Varying a Minibinder Against a Bacteroidota DUF3347 Protein

The surface our binder covers is made mostly of loops, where a proline, two methionines and a tyrosine lie among several lysines. It belongs to a DUF3347 domain-containing protein from Bacteroidota.

The target sequence: MKILKKLALMLSLALASVYTNALPAPNTSVDKIVNAYLSVKNALVSGDGNVVKIKAKDLLAALSAKPEAGLTPEQQKVLAKYQEKLIFDSRHMSETADIEHQREHFANLSKNMFEVLKGAKLNTATIYEQYCPMKKAYWLSESNQIKNPYYGDKMLTCGKVTETLAPAK

The starting binder, 72 residues long: MLEKLKSLSKEELKEAFKEQVKEDEDFYEDFEFLKNDMGGLEDADDFANEFDPEEWTIIFNAFLKSVEEKRQ

The predicted pose of the binder on its target:
């Protein structure tokens, strides 16, 4: 009796451990989207419209790739809701080296990217939403240090952190 | 010079900001972009009145750092 109960308890603990390890794998395509977005942001900080154009092409490619396994139905629904808008702004940024035109699209891109990450909890590292009061526009960053993508060196530290997205478990 | 800029009144900082806009071609181009949203160079005086104290501090600290770096 006592030995059998101890074995049943150990077996149920082992089953619980195995069950929790069967969670869906992380989605590397979303990581590619987030990393490509951050590369665009960093190119805008540097103020090089030719580099922004290249990085925007990478982001467009990542957004246009077929969805992969590992997203829940709810996560896929959030991504699908914003995907066309993310593609639209990324494509326009990839078709010009005009930094002012790129920065206009980047404001909209950042708003929609934030809605995806927050709504679907898709970031695998900490992401900071940041805001420039002079531009009245947001962006996302991998660092809590302010490096402004709308003004670059002209107003590099113009901004504040407005929200922090902890990584998805 | 940075310490002197920090001692300026709000009105003095607004004038320094307007002078920076006039002297910096790249910053002037960005200010031209903002003109469509803010109505022109004279409207830059109203610019500071639209911000709460925290936002004002952010903007002017970034402006002061930009001025310091350009003088290197």
């Amino acid at each position: 009796m006592k030995i059998l109960k101890k074995l049943a308890l150990m077996l149920s603990l082992a089953l619980a451990s195995v069950y929790t390890n069967a969670l869906p794998a992380p989605n590397t395509s979303v990581d590619k989207i987030v990393n490509a977005y951050l590369s665009v942001k960093n190119a805008l900080v540097s103020g090089d419209g030719n580099v922004v154009k290249i990085k925007a092409k990478d982001l467009l490619a990542a957004l246009s790739a077929k969805p992969e396994a590992g997203l829940t139905p709810e996560q896929q629904k959030v991504l699908a809701k914003y995907q066309e808008k993310l593609i639209f702004d990324s494509r326009h940024m990839s078709e010009t080296a005009d930094i002012e035109h790129q920065r206009e699209h980047f404001a909209n891109l950042s708003k929609n990217m934030f809605e995806v990450l927050k709504g679907a909890k898709l970031n695998t590292a900490t992401i900071y939403e940041q805001y420039c009061p002079m531009k009245k526009a947001y962006w996302l960053s991998e660092s809590n240090q302010i490096k402004n993508p709308y003004y670059g060196d002209k107003m590099l530290t113009c901004g504040k952190v407005t929200e922090t997205l902890a990584p998805a478990k | 010079m940075l310490e002197k800029l920090k001692s300026l009144s709000k009105e003095e900082l607004k004038e320094a900001f307007k002078e920076q806009v006039k002297e910096d071609e790249d910053f002037y181009e960005d200010f031209e972009f903002l003109k469509n949203d803010m109505g022109g160079l004279e409207d830059a005086d109203d610019f500071a009145n639209e911000f709460d104290p925290e936002e004002w501090t952010i903007i002017f600290n970034a402006f002061l750092k930009s001025v310091e770096e350009k003088r290197q």

The binder lays helix 5 across target Pro133, Met134 and the stretch from Lys154 to Lys160, with further contacts from helices 3 and 4 and a loop. All structures and effects on binding here are computed, and none has been tested by experiment. Each trial alters the template, meaning the best design so far, and is judged against it.

1. Might the I58Y variant be expected to bind the target more poorly? Yes, poorer binding is expected. Binder Ile58, on helix 5, rests against target Pro133, Cys158, Gly159 and Lys160. With tyrosine there, the binder cannot be placed reliably, so we have no new contacts to read. Perhaps the ring is too bulky to lie so close to the target's backbone. We keep the starting template.

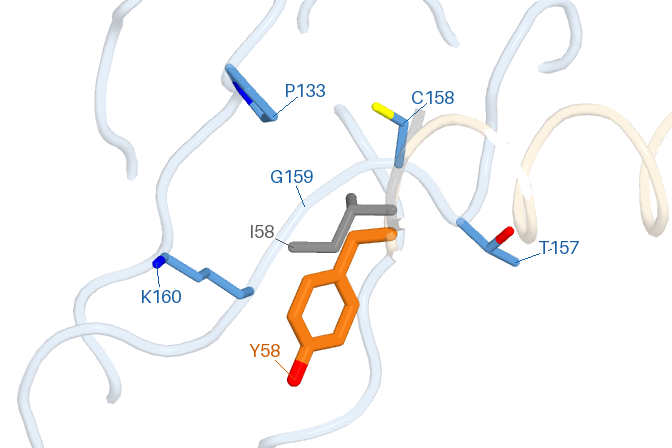
I58Y, with the old side chain in gray, the new one in orange, and target Pro133, Cys158, Gly159 and Lys160 among the residues in blue. Here and below, any dashes link polar atoms that lie close in one sampled model; the description keeps to bonds found in a majority of the models.

2. For binding to the target, is F27E+E54Y+S66R an upgrade or a downgrade? Neither; the prediction is a sideways move. Binder position 27 makes no lasting contact either way. On helix 5, Tyr54 leans on target Lys160 where glutamate forms a salt bridge, and Arg66 preserves serine's hydrogen bond to the target's Lys154 backbone. Elsewhere, binder Phe33 reaches target Met155, while binder Asp30, Leu34 and Phe47 give up interactions. These shifts may offset one another, and the template stays.

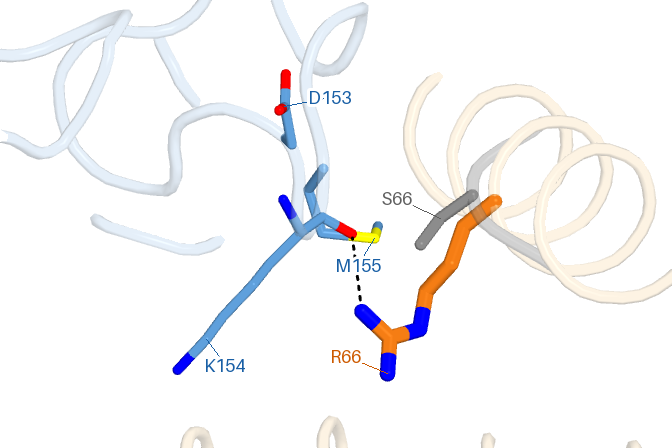
S66R beside target Asp153, Lys154 and Met155.

3. Would I59V be a gain or a loss for binding? A large predicted gain. Binder Ile59, on helix 5, touches target Pro133, Met134 and Met155. Valine, one carbon smaller, holds the first two and releases Met155, while binder Asp37 acquires a salt bridge with target Lys135. Trimming this side chain may let the binder settle more comfortably against the loops. This variant becomes the template.

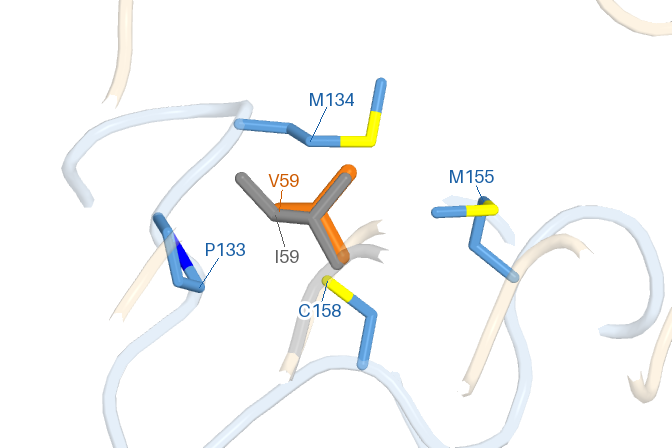
I59V with target Pro133, Met134, Met155 and Cys158.

4. Does D37F+F47V+F51S render the binder less effective? Yes, it is predicted to bind far less well. Binder Asp37, on helix 3, pairs with target Lys135 and hydrogen-bonds to target Tyr151; phenylalanine can do neither and lies against target Met134 instead. Binder Phe47 and Phe51 together cover target Met134 and Pro133, but their small replacements make no stable contact, and the binder shifts position. Both the polar and the nonpolar losses could matter. We discard these changes.

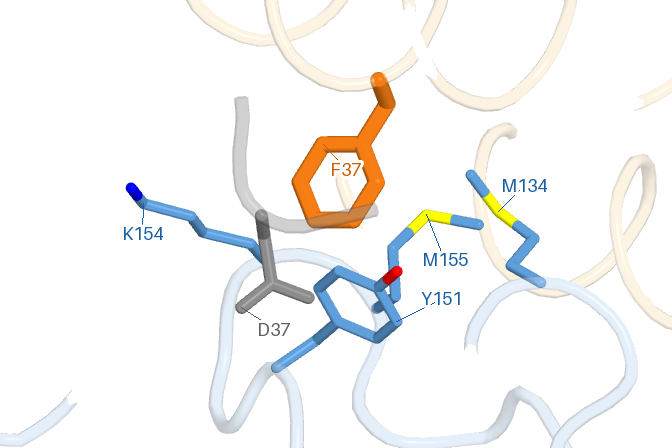
D37F near target Met134, Tyr151, Lys154 and Met155, with the old binder laid onto the new pose.

5. How does E55D+I58M+F63W change affinity for the target? It is expected to lower it sharply. On helix 5, binder Asp55 adds a salt bridge with target Lys160, Met58 trades that lysine for target Pro133, and Trp63 meets target Met155 as phenylalanine does. However, binder Val59 loses Pro133 and binder Ala62 loses Met155. The longer side chains may prop their neighbors away, though we cannot blame any one change. The template stands.

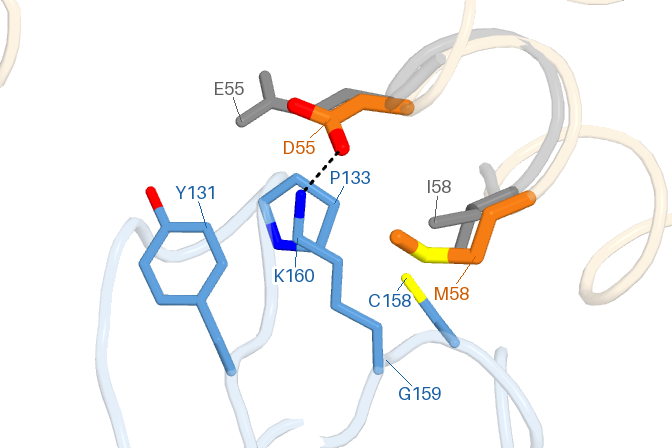
I58M and E55D with target Tyr131, Pro133, Cys158, Gly159 and Lys160.

6. Would L34I+F51D+I58W disrupt binding? Yes, severe disruption is predicted, and no dependable bound arrangement emerges. In the template, binder Leu34 touches target Met134, Tyr151 and Met155, binder Phe51 covers Pro133 and Met134, and binder Ile58 lies along the target from Cys158 to Lys160. Altered branching, a charge facing nonpolar groups and a bulky ring could each spoil that fit. None is carried forward.

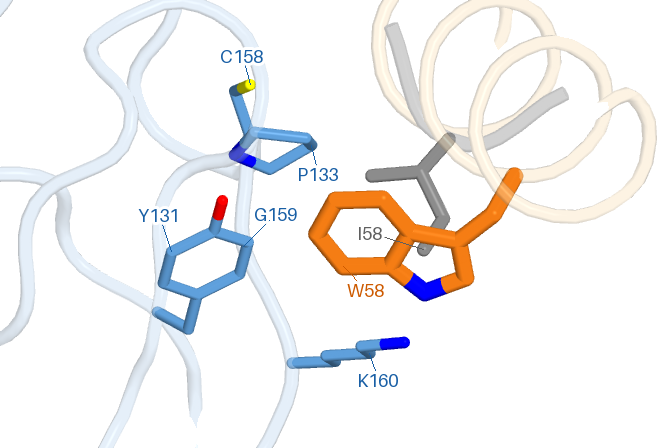
I58W beside target Tyr131, Pro133, Cys158, Gly159 and Lys160.

7. Might we expect E50K+F51Y+E54V to bind more poorly? Yes, much poorer binding is expected. The variant's placement is uncertain, so we reason from the template, where binder Glu50 grazes target Lys136 and binder Glu54 pairs with target Lys160. Reversing one charge and removing the other plausibly makes a worse match for these lysines. Binder Tyr51 also adds a hydroxyl to the ring that faces target Pro133 and Met134. We keep the template.

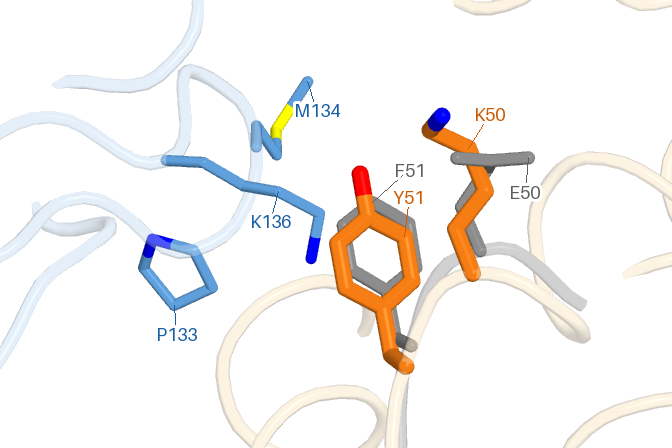
F51Y and E50K with target Pro133, Met134 and Lys136.

8. Is S66Q an upgrade or a downgrade for binding? A predicted downgrade. Binder Ser66, on helix 5, hydrogen-bonds to the backbone of target Asp153 and Lys154, whereas glutamine merely rests against Lys154. Both side chains are polar, but hydrogen bonds depend on geometry, and the amide apparently cannot take the hydroxyl's place. Serine stays.

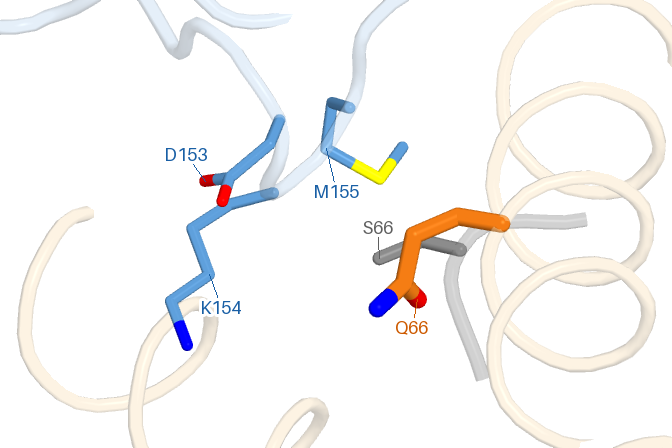
S66Q next to target Asp153, Lys154 and Met155.

9. Would D30E+F63N+K65R be a gain or a loss? A heavy loss in modeled binding. Binder Glu30, like the aspartate it replaces, only brushes target Lys154. Binder Asn63 sets a polar amide against the nonpolar target Met155, and binder Arg65 hardly meets target Thr157, on which lysine rests. The salt bridge from binder Asp37 to target Lys135 is also among the losses, so the cost may be spread across the interface. The template is unchanged.

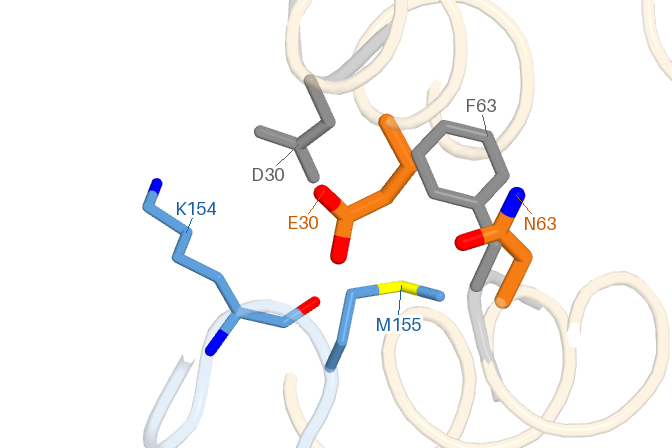
F63N and D30E beside target Lys154 and Met155.

10. Does E55D+I58F+S66Y make the binder less effective at binding? Yes, far less effective by prediction, with no trustworthy complex to inspect. All three changes lie on helix 5. Besides shortening the acid next to target Pro133, they put rings where binder Ile58 lies over target Gly159 and where binder Ser66 bonds to the target's backbone. Crowding is a reasonable guess, given trial 1. We leave this set behind.

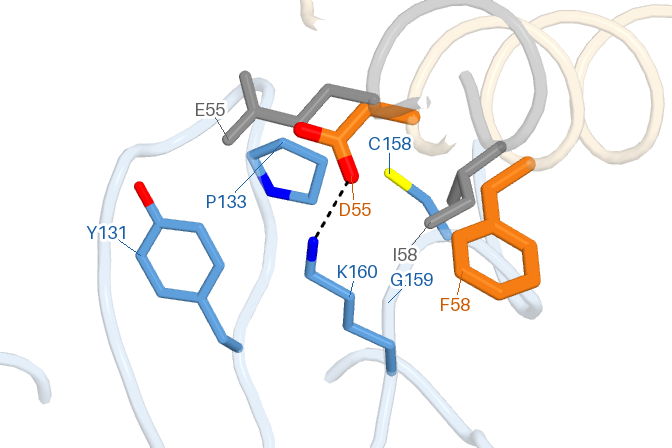
I58F and E55D near target Tyr131, Pro133, Cys158, Gly159 and Lys160.

11. What does F33Y+A62H+K70Y do to affinity? The computed affinity falls steeply, and the binder finds no convincing position. In the template, binder Phe33 touches target Lys154, and binder Lys70 sits near that same positive charge. Removing this repulsion sounds helpful, but binder Ala62 is tucked among target Met155, Thr157 and Cys158, where histidine may not fit. The trial cannot separate these effects, and the template stays.

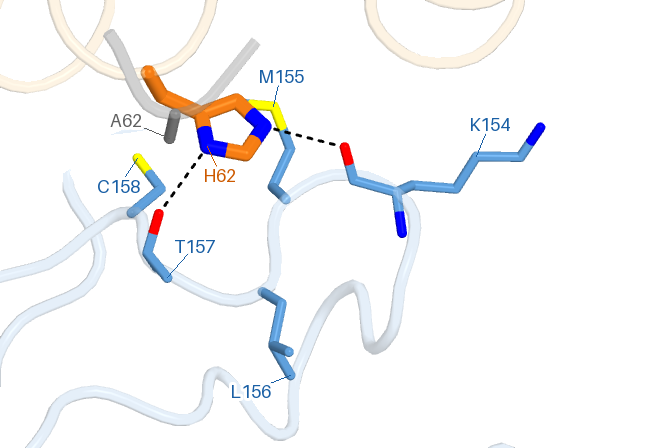
A62H with the target stretch from Lys154 to Cys158.

12. Would E55L disrupt binding to the target? Yes, the predicted disruption is severe. Binder Glu55 lies against target Pro133, so leucine might seem a natural substitute, yet the variant has no reliable placement. That contact does not explain the result. An acid may simply be better suited to this lysine-rich surface. We do not adopt leucine.

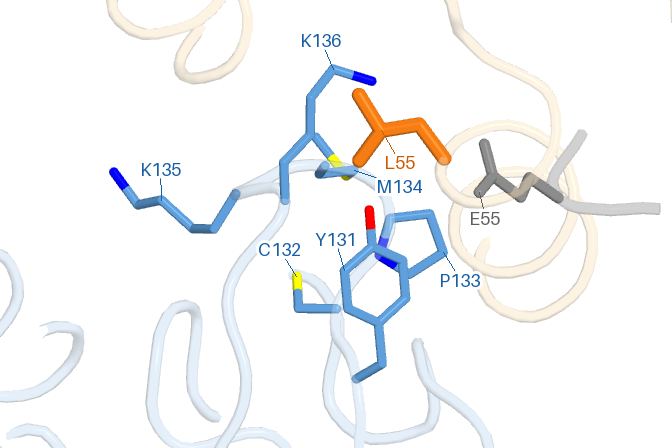
E55L with target Tyr131 through Lys136, the variant laid onto the earlier design's pose.

13. Might D30L+E55D+K65Q be expected to bind more poorly? No; it is expected to bind far better. Binder Asp55 keeps target Pro133 and adds a salt bridge with Lys160, while binder Gln65 adds a hydrogen bond to target Thr157. Binder Leu30 only skims target Lys154 and Met155. The new polar links seem to outweigh contacts lost by binder Ala62 and Ser66, though E55D also appears in trials 5 and 10 and cannot take the credit alone. All three changes enter the template.

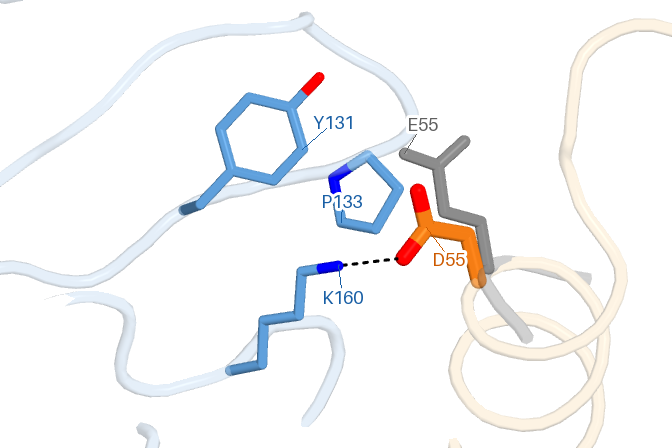
E55D beside target Tyr131, Pro133 and Lys160.

14. Is L34Y+A62S+Q65K an upgrade or a downgrade? A major downgrade in predicted binding. Binder Tyr34 retains leucine's partners and hydrogen-bonds to the backbone of target Lys154 and Met155, and binder Ser62 bonds to the backbone of target Cys158. Against that, binder Lys65 loses the bond to target Thr157, and binder Asp37 stops packing against target Tyr151. Burying a hydroxyl means stripping away its water, a cost the new bonds may not repay. We keep the template.

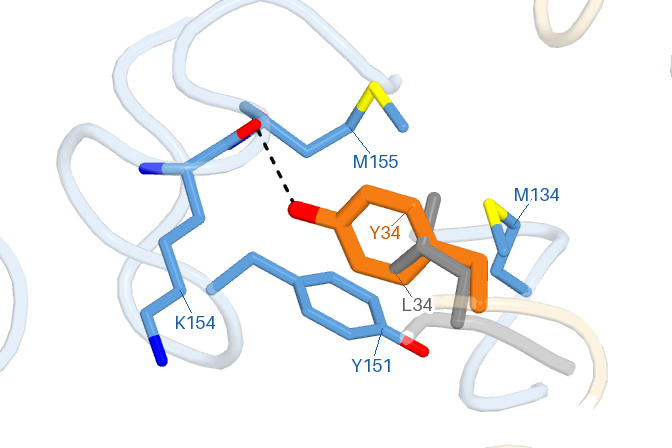
L34Y among target Met134, Tyr151, Lys154 and Met155.

15. Would W56L+F63A+E69R be a gain or a loss for binding? A gain, as modeled. Along helix 5, binder position 56 has no persistent target contact before or after, and Ala63 still reaches target Met155. Binder Glu69 has no steady partner, but arginine forms a salt bridge with target Asp153, hydrogen-bonds to its backbone and lies against target Leu156. That is the likeliest source of the gain, although it is not tested alone. This variant is now the template.

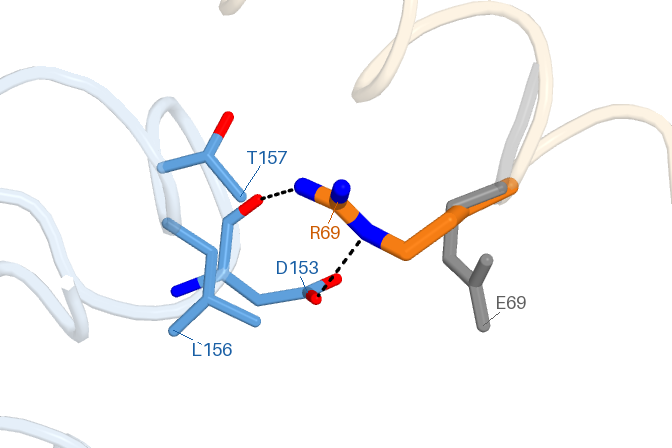
E69R with target Asp153, Leu156 and Thr157.

16. Does L30F render the binder less effective? Yes, weaker binding is predicted. On helix 3, binder Leu30 only grazes target Lys154 and Met155, whereas phenylalanine settles onto Met155. Binder Phe47 also picks up target Met134, but binder Leu34 loses target Tyr151, and binder Arg69 loses its salt bridge with target Asp153. The ring may buy local contact at the expense of more useful interactions. Leucine stays.

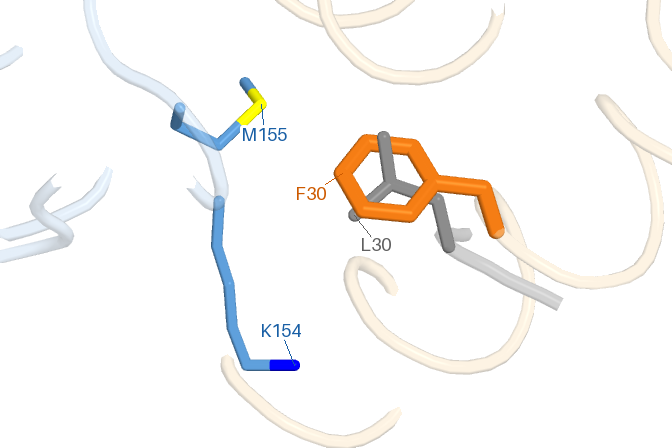
L30F next to target Lys154 and Met155.

17. How does F33L+S66D+R69K change affinity? It is expected to lower it. Binder Leu33 gives up phenylalanine's contacts with target Tyr151 and Lys154. Binder Asp66 touches Lys154 but lacks serine's hydrogen bond to its backbone. Binder Lys69 keeps the positive charge, yet loses arginine's hold on target Asp153 and scarcely reaches target Leu156. Any of these losses could contribute, and the template stands.

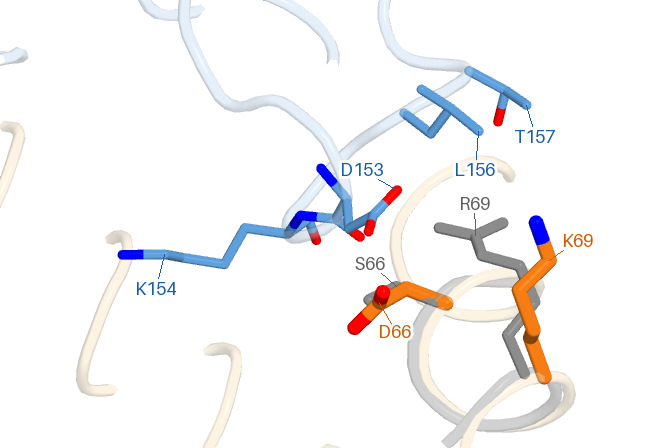
R69K and S66D with target Asp153, Lys154, Leu156 and Thr157.

18. Would K10F+E32K+A63M disrupt binding? No, modeled binding looks about the same. Binder positions 10 and 32, on helices 2 and 3, make no lasting target contact in either form. Binder Met63 touches target Met155 as alanine does, and binder Phe47 gains target Met134. Extra bulk at position 63 appears to offer little, so we keep the template.

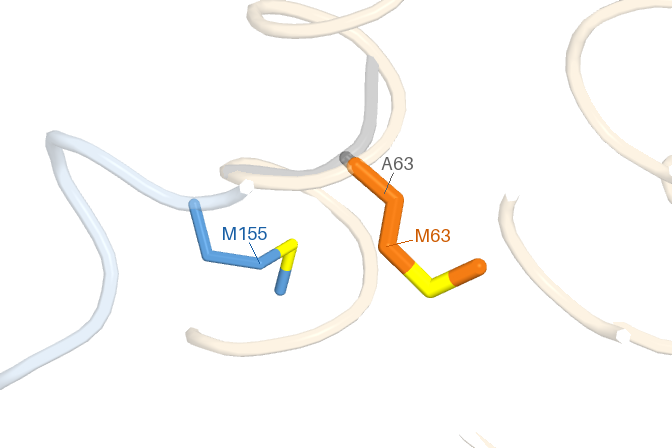
A63M beside target Met155.

The best design overall is the template from trial 15. It carries D30L+E55D+W56L+I59V+F63A+K65Q+E69R, has a confidently modeled interface, and is predicted to bind far better than the start.

Its sequence: MLEKLKSLSKEELKEAFKEQVKEDEDFYELFEFLKNDMGGLEDADDFANEFDPEDLTIVFNAALQSVERKRQ

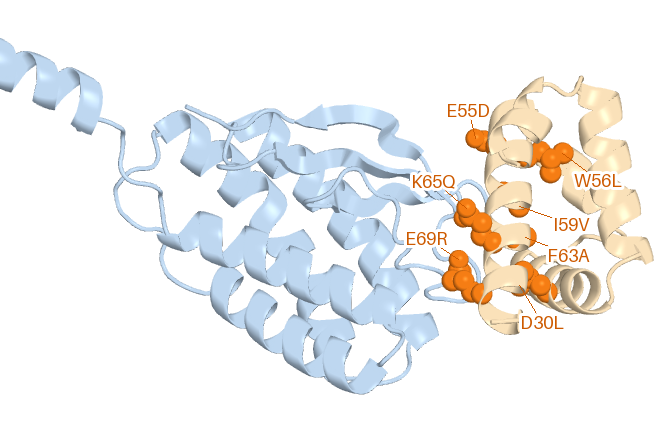
The whole final complex, with the target in pale blue, the binder in pale orange and side chains that differ from the start as orange spheres.

So what does this target want from a binder? The predictions favor a closely fitted nonpolar cover over target Pro133, Met134 and Met155, supplied by binder Leu34, Met38, Phe51 and Val59, with Phe33 against target Tyr151 and Lys154. On helix 5 they favor modest size: valine over isoleucine at 59, isoleucine at 58 and alanine at 62, with alanine sufficient at 63.

Around that center, they favor well-placed polar partners. Binder Asp37 and Glu50 meet target Lys135 and Lys136, respectively, and binder Glu54 and Asp55 share target Lys160. Further along the helix, binder Gln65 bonds to target Thr157, Ser66 to the target's Lys154 backbone, and Arg69 to target Asp153.

On the strength of single changes, the predictions argue against binder Tyr58, Leu55, Gln66 and Phe30. More tentatively, since the changes come in groups, they argue against other rings at 58, larger polar residues at 62, replacing Phe51 and removing the acids that face the target's lysines.